# Single-residue changes in a helical minibinder against TsaE

The target was the tRNA threonylcarbamoyladenosine biosynthesis protein TsaE from a Phycisphaerae bacterium. TsaE proteins are bacterial ATPases that take part in a universal modification of tRNA. Both the structures and the binding outcomes below were computed from modeled complexes; none was measured.

Target sequence: MNHILESDSERATFELGERLARALASGDVVLLEGELGAGKTSLVRGLASGLGIDHREISSPTFTIVHEHEFPGGTLYHIDAYRLSGVEELETIAWDAIVDDPQGIVVCEWPQRIAAAVGDGTIRMLLRHVGPQQRDIEVRSSEDDSDRFEAVLGG

The site combined a helical stretch (Glu91 to Ile93, Asp96 to Ile98, Asp100), strand residues (Val66, Glu68, Glu70, Thr75, Tyr77) and loop residues including Ala94 and Asp101 to Gln103. It was rich in acidic side chains, with nonpolar patches around Val66, Ile93, Ala94, Ala97 and Ile98.

The binder was a 93-residue helical minibinder that met this site mainly through its second and third helices. The starting design served as the first reference, and each mutant was compared with the reference current at that point.

Starting binder sequence: SFVAEQKQKVKEFSAVYAAVTKRMEAVRADPNPSTEQLEALLADAEAAAEQAKGLNEAMKGNPELLANYKLALKERYKTYDRIRELKWLLAQQ

The two are predicted to dock like this:
Amino acid sequence: MNHILESDSERATFELGERLARALASGDVVLLEGELGAGKTSLVRGLASGLGIDHREISSPTFTIVHEHEFPGGTLYHIDAYRLSGVEELETIAWDAIVDDPQGIVVCEWPQRIAAAVGDGTIRMLLRHVGPQQRDIEVRSSEDDSDRFEAVLGG
Amino acid sequence: SFVAEQKQKVKEFSAVYAAVTKRMEAVRADPNPSTEQLEALLADAEAAAEQAKGLNEAMKGNPELLANYKLALKERYKTYDRIRELKWLLAQQ
Repeated sequence: MNHILESDSERATFELGERLARALASGDVVLLEGELGAGKTSLVRGLASGLGIDHREISSPTFTIVHEHEFPGGTLYHIDAYRLSGVEELETIAWDAIVDDPQGIVVCEWPQRIAAAVGDGTIRMLLRHVGPQQRDIEVRSSEDDSDRFEAVLGG
Repeated sequence: SFVAEQKQKVKEFSAVYAAVTKRMEAVRADPNPSTEQLEALLADAEAAAEQAKGLNEAMKGNPELLANYKLALKERYKTYDRIRELKWLLAQQ
């Protein structure tokens, strides 16, 4: 199932993230794609805020690839895969154990670096430039997950 | 019991993790750490990451061990951050 959402500012992207967070459940893996500067950080801050995390906790990485954020429902694992050379480096971030955390939600930026390791049940959010300040956010989910996103977005 | 054994192993691992962390702090504070010092710490950090991996594998799927699983997991990927930093420092030598 595909939903296309329009955003005309960083604030709008953040607010869409807050709405989308209501569709997220423990065990979800969100693959966040988009060009540099497409608004991925604003979307992650929105997702975090919608989960009850202080969005100001979302910061730029250094040597850190996995950033954990606690919230009442569990742990948000924010992963920036930009520096990973491929799936062979997934061990170096404990990917297997992160995705197996039954109270975890994963948001992974630059997922094309690890595309071969992701399963069928992943959620994909693709941010595209469609104008100077305009973005599209395409949300793709499995058929099993579609109802959660329809309830939040269309319904 | 298996649960008690795993809880003790996680406690022991957290001490290993704390020791690696303290040595990493010393490395960061040293304007000119030696190659030998960096290599020794890297080897110990790599062994610690492998130990934490074994703990995660042993505790996977056991709700009585979920808190211990999450602690070992957090310390595991923090150890990988240190490994990346040490490899970068060695490359600057």

## 1. Asn56→Asp

Binding of this binder to the target, given Asn56→Asp, was predicted to drop sharply. In the reference, the target's Ala97 lay against Asn56, on the binder's second helix. The mutant could not be placed reliably, so its contacts could not be read. One plausible reason is that the change put a negative charge beside a target surface already rich in acids. Asn56 was kept.

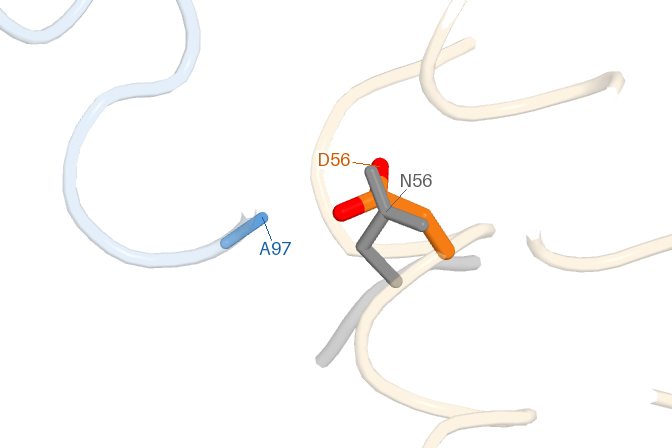
Close-up of Asn56→Asp near the target's Ala97, with the old side chain in gray, the new one in orange and the target in blue. These views use one predicted model apiece and draw its polar contacts as dashes; the text counts only contacts that most of the models share.

## 2. Arg76→Tyr

In the Arg76→Tyr variant, the predicted interaction with the target was essentially preserved. Arg76, on the third helix, had formed salt bridges with the target's Glu91 and Asp96 and rested on Ala94. Tyr76 gave up both salt bridges but kept Ala94 and hydrogen-bonded to the backbone of Glu91. Nearby, the binder's Tyr80 lost its contacts with Glu91, while Lys70 gained a salt bridge with Asp101. The new polar contact may have offset part of the lost charge pairing. With no gain, the reference stayed unchanged.

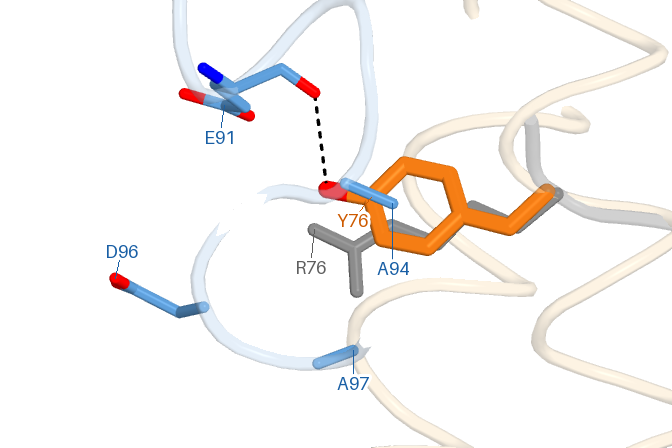
Close-up of Arg76→Tyr with the target's Glu91, Ala94, Asp96 and Ala97.

## 3. Lys70→Met

Modeling suggested that, upon Lys70→Met, the binder lost a great deal of affinity for the target. Lys70, on the third helix, had hydrogen-bonded to the target's Thr75 and Gln103 and lain along Asp101. No dependable placement emerged for the mutant, leaving its contacts unknown. Methionine has neither the charge nor the hydrogen-bonding capacity of lysine, which probably made it a poor match for this polar, acidic corner. Lys70 was retained.

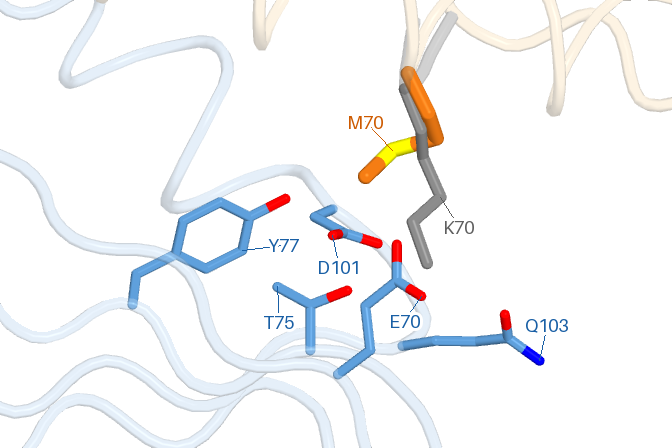
Close-up of Lys70→Met with the target's Glu70, Thr75, Tyr77, Asp101 and Gln103.

## 4. Tyr80→Phe

Tyr80→Phe appeared to be close to neutral for predicted binding. Tyr80, on the third helix, had hydrogen-bonded to Glu91 of the target, through both its side chain and its backbone, and covered Thr92, Ile93 and Ala94. Phe80 stayed against Glu91 and Thr92 but lost the hydrogen bonds, as expected without the hydroxyl, and the contacts with Ile93 and Ala94. These losses carried little predicted cost. The reference kept Tyr80.

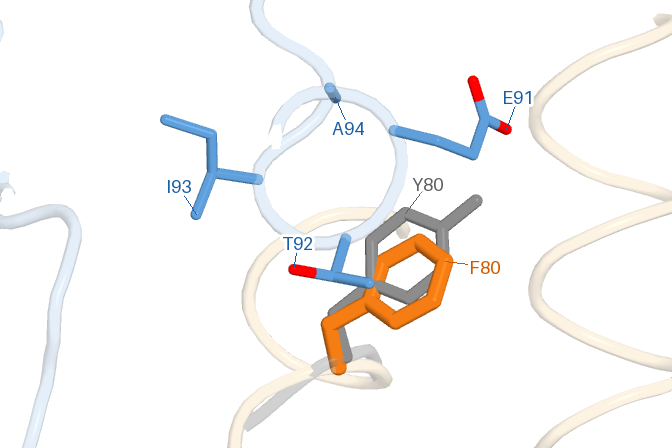
Close-up of Tyr80→Phe with the target's Glu91, Thr92, Ile93 and Ala94.

## 5. Arg76→Ile

Binding of this binder to the target, given Arg76→Ile, was predicted to drop. The reference arginine had bridged the target's Glu91 and Asp96 and rested on Ala94; Ile76 kept only a marginal contact with Ala94. Elsewhere, the binder's Lys53 lost its packing against Glu91, and Lys70 exchanged its hydrogen bond to Gln103 for a salt bridge with Asp101. Isoleucine can form neither salt bridges nor side-chain hydrogen bonds, a likely handicap beside two acids. Arg76 remained.

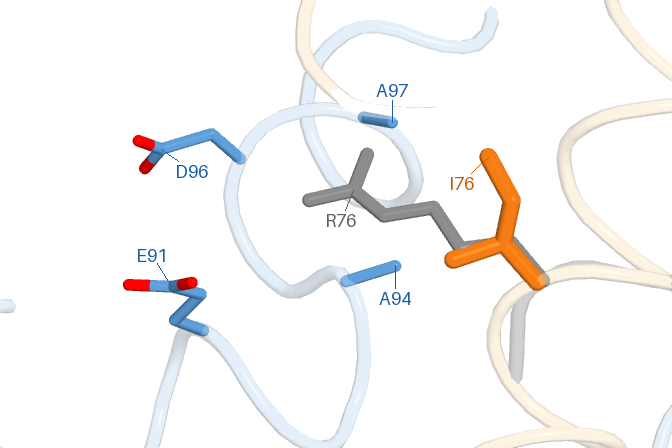
Close-up of Arg76→Ile with the target's Glu91, Ala94, Asp96 and Ala97.

## 6. Leu66→Met

In the Leu66→Met variant, the interaction with the target was predicted to be weakened. Leu66, near the start of the third helix, had nestled against the target's Pro102 and Gln103. Met66 held on to Pro102 but lost Gln103, while the binder's Lys70 gained a salt bridge with Asp101. Both side chains are nonpolar, and the small change in contacts did not fully explain the result. Leu66 was kept.

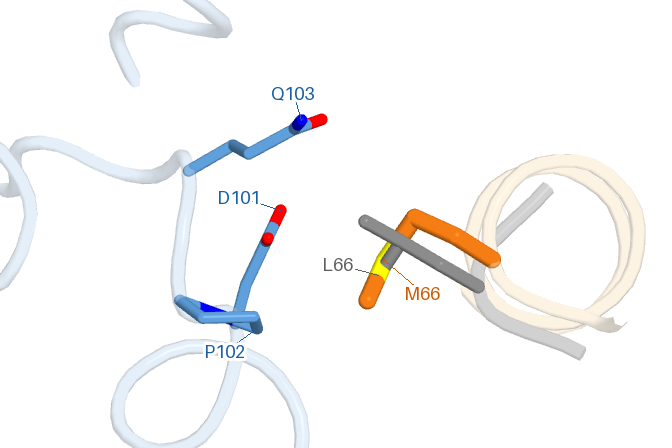
Close-up of Leu66→Met with the target's Asp101, Pro102 and Gln103.

## 7. Tyr77→Arg

Modeling suggested that, upon Tyr77→Arg, the binder gained affinity for the target. Tyr77, on the third helix, had touched the target's Val66, Glu68, Tyr77 and Ile98 and hydrogen-bonded to Glu68. Arg77 kept Val66, Glu68 and Ile98, formed a salt bridge with Glu68 and hydrogen-bonded to the backbone of Val66. The binder's Lys74 and Lys78 lost their own salt bridges with Glu68, so the charge pairing was reorganized rather than simply added. Arginine's positive charge probably suited Glu68. Arg77 was carried forward into a new reference.

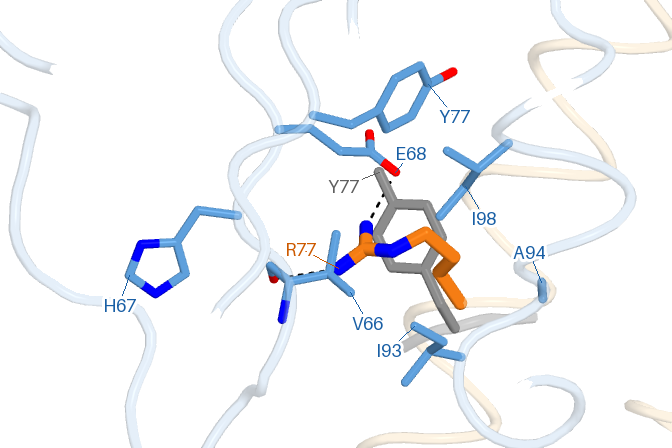
Close-up of Tyr77→Arg with the target's Val66, His67, Glu68, Tyr77, Ile93, Ala94 and Ile98.

## 8. Tyr80→Asn

Tyr80→Asn, made on the Arg77 reference, appeared to be nearly neutral for predicted binding. There, Tyr80 hydrogen-bonded to the backbone of the target's Glu91 and lay against Glu91, Thr92 and Ala94. The smaller Asn80 contacted only Thr92, including a hydrogen bond to its backbone, and the binder's Lys70 lost its hydrogen bond to Gln103. The contacts did not explain why so much could be lost at so little predicted cost. Tyr80 stayed in the reference.

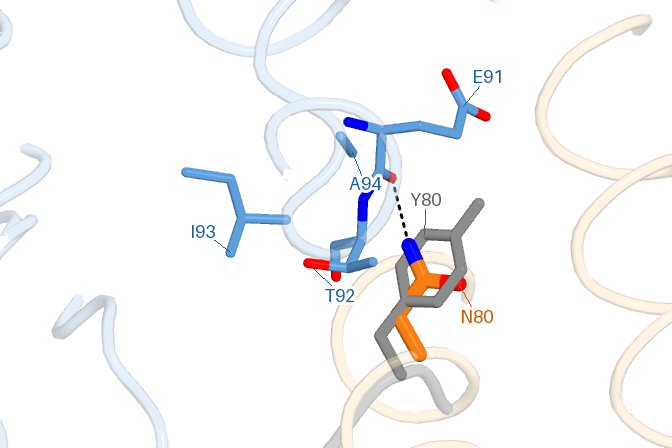
Close-up of Tyr80→Asn with the target's Glu91, Thr92, Ile93 and Ala94.

## 9. Lys70→Arg

Binding of this binder to the target, given Lys70→Arg, was predicted to rise. Lys70 had hydrogen-bonded to the target's Thr75 and Gln103 and formed a salt bridge with Asp101. Arg70 preserved all of these and added packing against Gln103; the binder's Leu73 lost its contact with the target's Tyr77. Arginine is larger than lysine and keeps the positive charge, which may account for the benefit. Arg70 joined Arg77 in the reference.

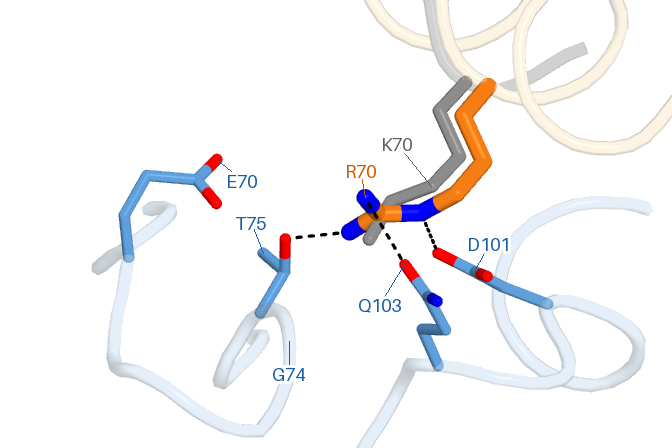
Close-up of Lys70→Arg with the target's Glu70, Gly74, Thr75, Asp101 and Gln103.

## 10. Glu57→Lys

In the Glu57→Lys variant, the predicted interaction with the target was largely preserved. Glu57, on the second helix, had sat near the target's Asp96, a pairing of like charges. Lys57 removed that repulsion but made no lasting contact of its own, which may be why reversing the charge brought no clear benefit. The reference kept Glu57.

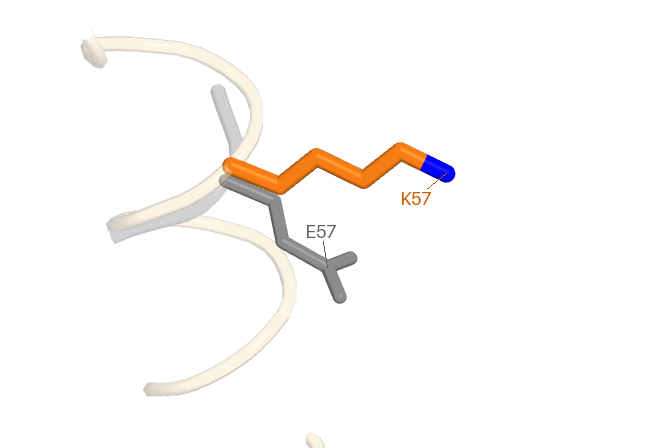
Close-up of Glu57→Lys, where no target residue was close enough to be drawn.

## 11. Asn56→Asp, on the newer reference

Modeling suggested that, upon Asn56→Asp, the binder again lost a great deal of affinity for the target, now with Arg70 and Arg77 present. Asn56 had rested on the target's Ala97; Asp56 held no stable contact, and the whole binder shifted on the surface. The binder's Lys60 lost its salt bridge with Asp100, while Arg77 reached Ile93 and Asp81 reached Phe63 and the backbone of Ile65. As before, an added negative charge was probably unwelcome here. Asn56 was retained.

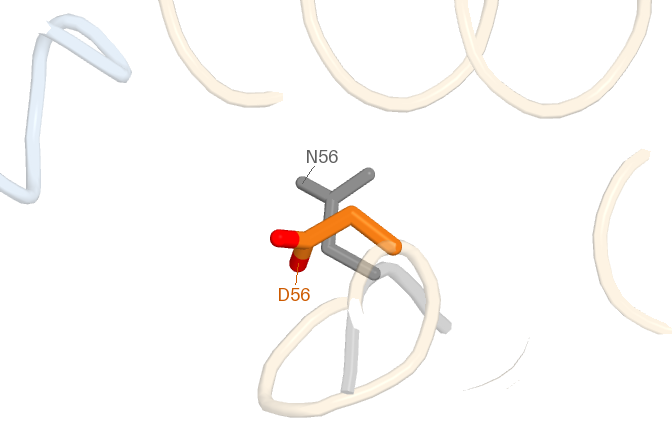
Close-up of Asn56→Asp with the old binder laid onto the new pose, where no target residue was close enough to be drawn.

## 12. Arg70→Glu

Arg70→Glu appeared to compromise predicted binding severely. Arg70 had hydrogen-bonded to the target's Thr75 and Gln103, formed a salt bridge with Asp101 and packed against both Asp101 and Gln103. Glu70 of the binder lost all of this and instead faced Asp101 with a like charge. Replacing attraction with repulsion is the likely cause. Arg70 stayed.

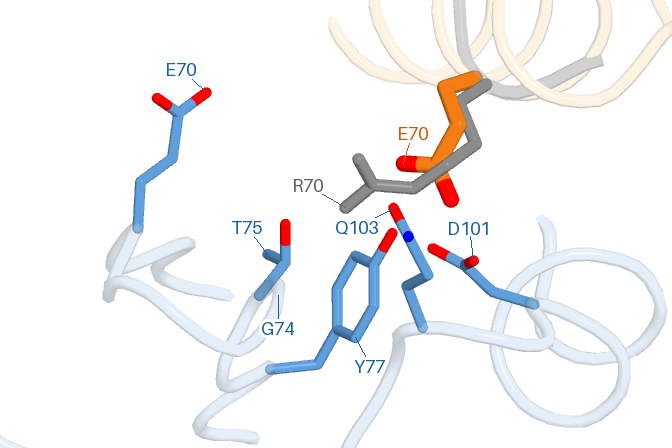
Close-up of Arg70→Glu with the target's Glu70, Gly74, Thr75, Tyr77, Asp101 and Gln103.

## 13. Arg70→Ser

Binding of this binder to the target, given Arg70→Ser, was predicted to drop. Of Arg70's contacts, Ser70 kept only a hydrogen bond to the target's Gln103, losing Thr75 and the salt bridge with Asp101. The binder's Tyr80 also lost its hydrogen bond to the Glu91 backbone. Serine is polar but short and uncharged, so it probably could not replace arginine's reach and charge. Arg70 was kept.

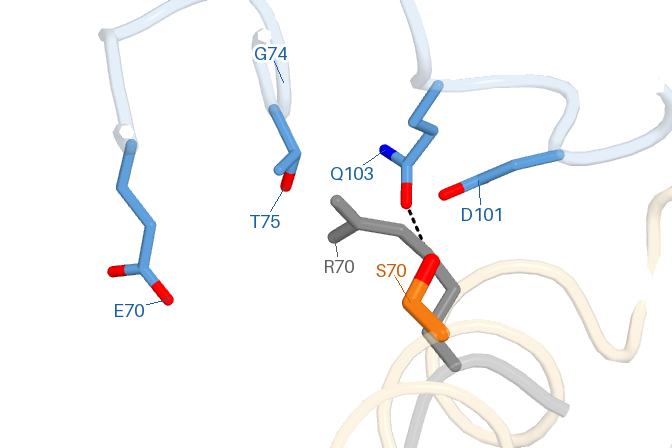
Close-up of Arg70→Ser with the target's Glu70, Gly74, Thr75, Asp101 and Gln103.

## 14. Tyr80→Leu

In the Tyr80→Leu variant, the interaction with the target was predicted to be strengthened. Tyr80 had hydrogen-bonded to the target's Glu91 and its backbone and lain against Glu91, Thr92 and Ala94. Leu80 gave up Glu91 altogether, kept Thr92 and Ala94, and added Ile93; the binder's Tyr69 also gained contact with Asp100. Leucine's nonpolar side chain probably suited Ile93 and Ala94, two residues that Phe80 had not contacted. Leu80 entered the reference beside Arg70 and Arg77.

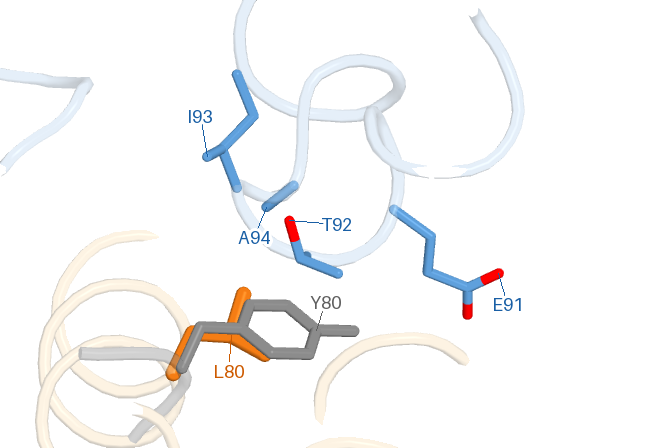
Close-up of Tyr80→Leu with the target's Glu91, Thr92, Ile93 and Ala94.

## 15. Arg77→Ile

Modeling suggested that, upon Arg77→Ile, the binder lost a great deal of affinity for the target. Arg77 had formed a salt bridge with the target's Glu68 and packed against Val66 and Ile98. Ile77 kept both nonpolar contacts and also touched Glu68 and Tyr77, yet the salt bridge was gone. Extra nonpolar contact apparently did not make up for losing a polar partner to Glu68. Arg77 was retained.

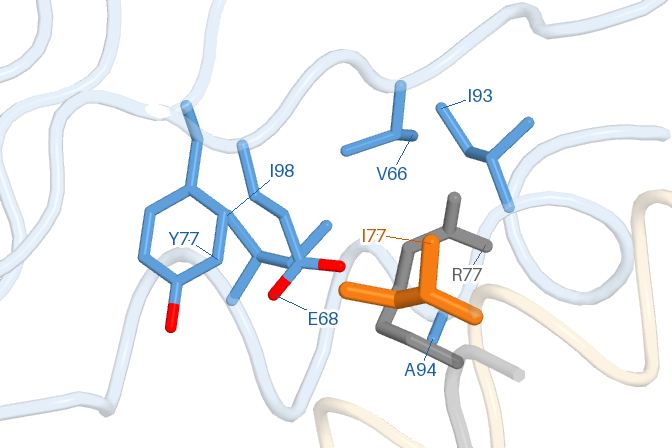
Close-up of Arg77→Ile with the target's Val66, Glu68, Tyr77, Ile93, Ala94 and Ile98.

## 16. Lys53→Arg

Lys53→Arg appeared to be roughly neutral for predicted binding. Lys53, on the second helix, had formed a salt bridge with the target's Glu91; Arg53 lost it and only grazed Asp96. The binder's Lys60 and Tyr69 also lost packing against Asp100, while Arg84 gained contacts with Phe63 and Ile65. These gains may have balanced the losses, though the contacts did not settle it. Lys53 stayed.

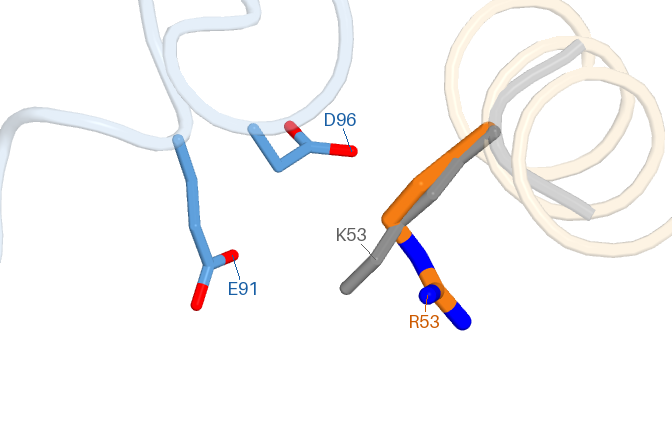
Close-up of Lys53→Arg with the target's Glu91 and Asp96.

## The final design

The best design overall carried Tyr77→Arg, Lys70→Arg and Tyr80→Leu, and was predicted to bind far better than the starting design.

Final binder sequence: SFVAEQKQKVKEFSAVYAAVTKRMEAVRADPNPSTEQLEALLADAEAAAEQAKGLNEAMKGNPELLANYRLALKERRKTLDRIRELKWLLAQQ

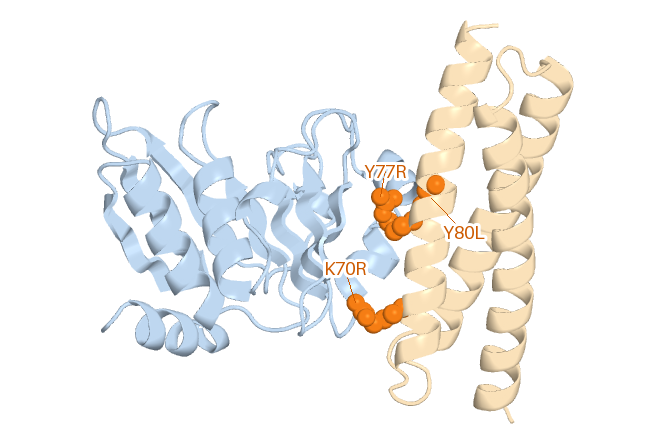
The whole final complex, with the target in pale blue, the binder in pale orange and the side chains changed from the start as orange spheres.

## What this target wants from a binder

The predictions favored positive side chains on the third helix facing the target's acids. Position 70 was the clearest case: arginine surpassed lysine beside Asp101, Thr75 and Gln103, whereas serine, methionine and glutamate all lost ground. Position 77 favored arginine, which paired with Glu68 while lying against Val66 and Ile98; isoleucine fared far worse.

Position 76 favored a side chain capable of polar contact near Glu91 and Asp96. Arginine and tyrosine were about equal, and isoleucine was worse. Position 80 was tolerant, accepting tyrosine, phenylalanine and asparagine at similar levels, but it favored leucine against Thr92, Ile93 and Ala94. Position 66 favored leucine over methionine beside Pro102 and Gln103, for reasons that remained unclear.

On the second helix, asparagine at position 56 was worth keeping against Ala97, since aspartate was strongly disfavored in both references. Positions 53 and 57 offered little to gain from the changes tried. Above all, the predictions advised against placing new negative charge at positions 56 and 70, and against trading polar or charged side chains for purely nonpolar ones where the target presents Glu68, Asp96 or Asp101.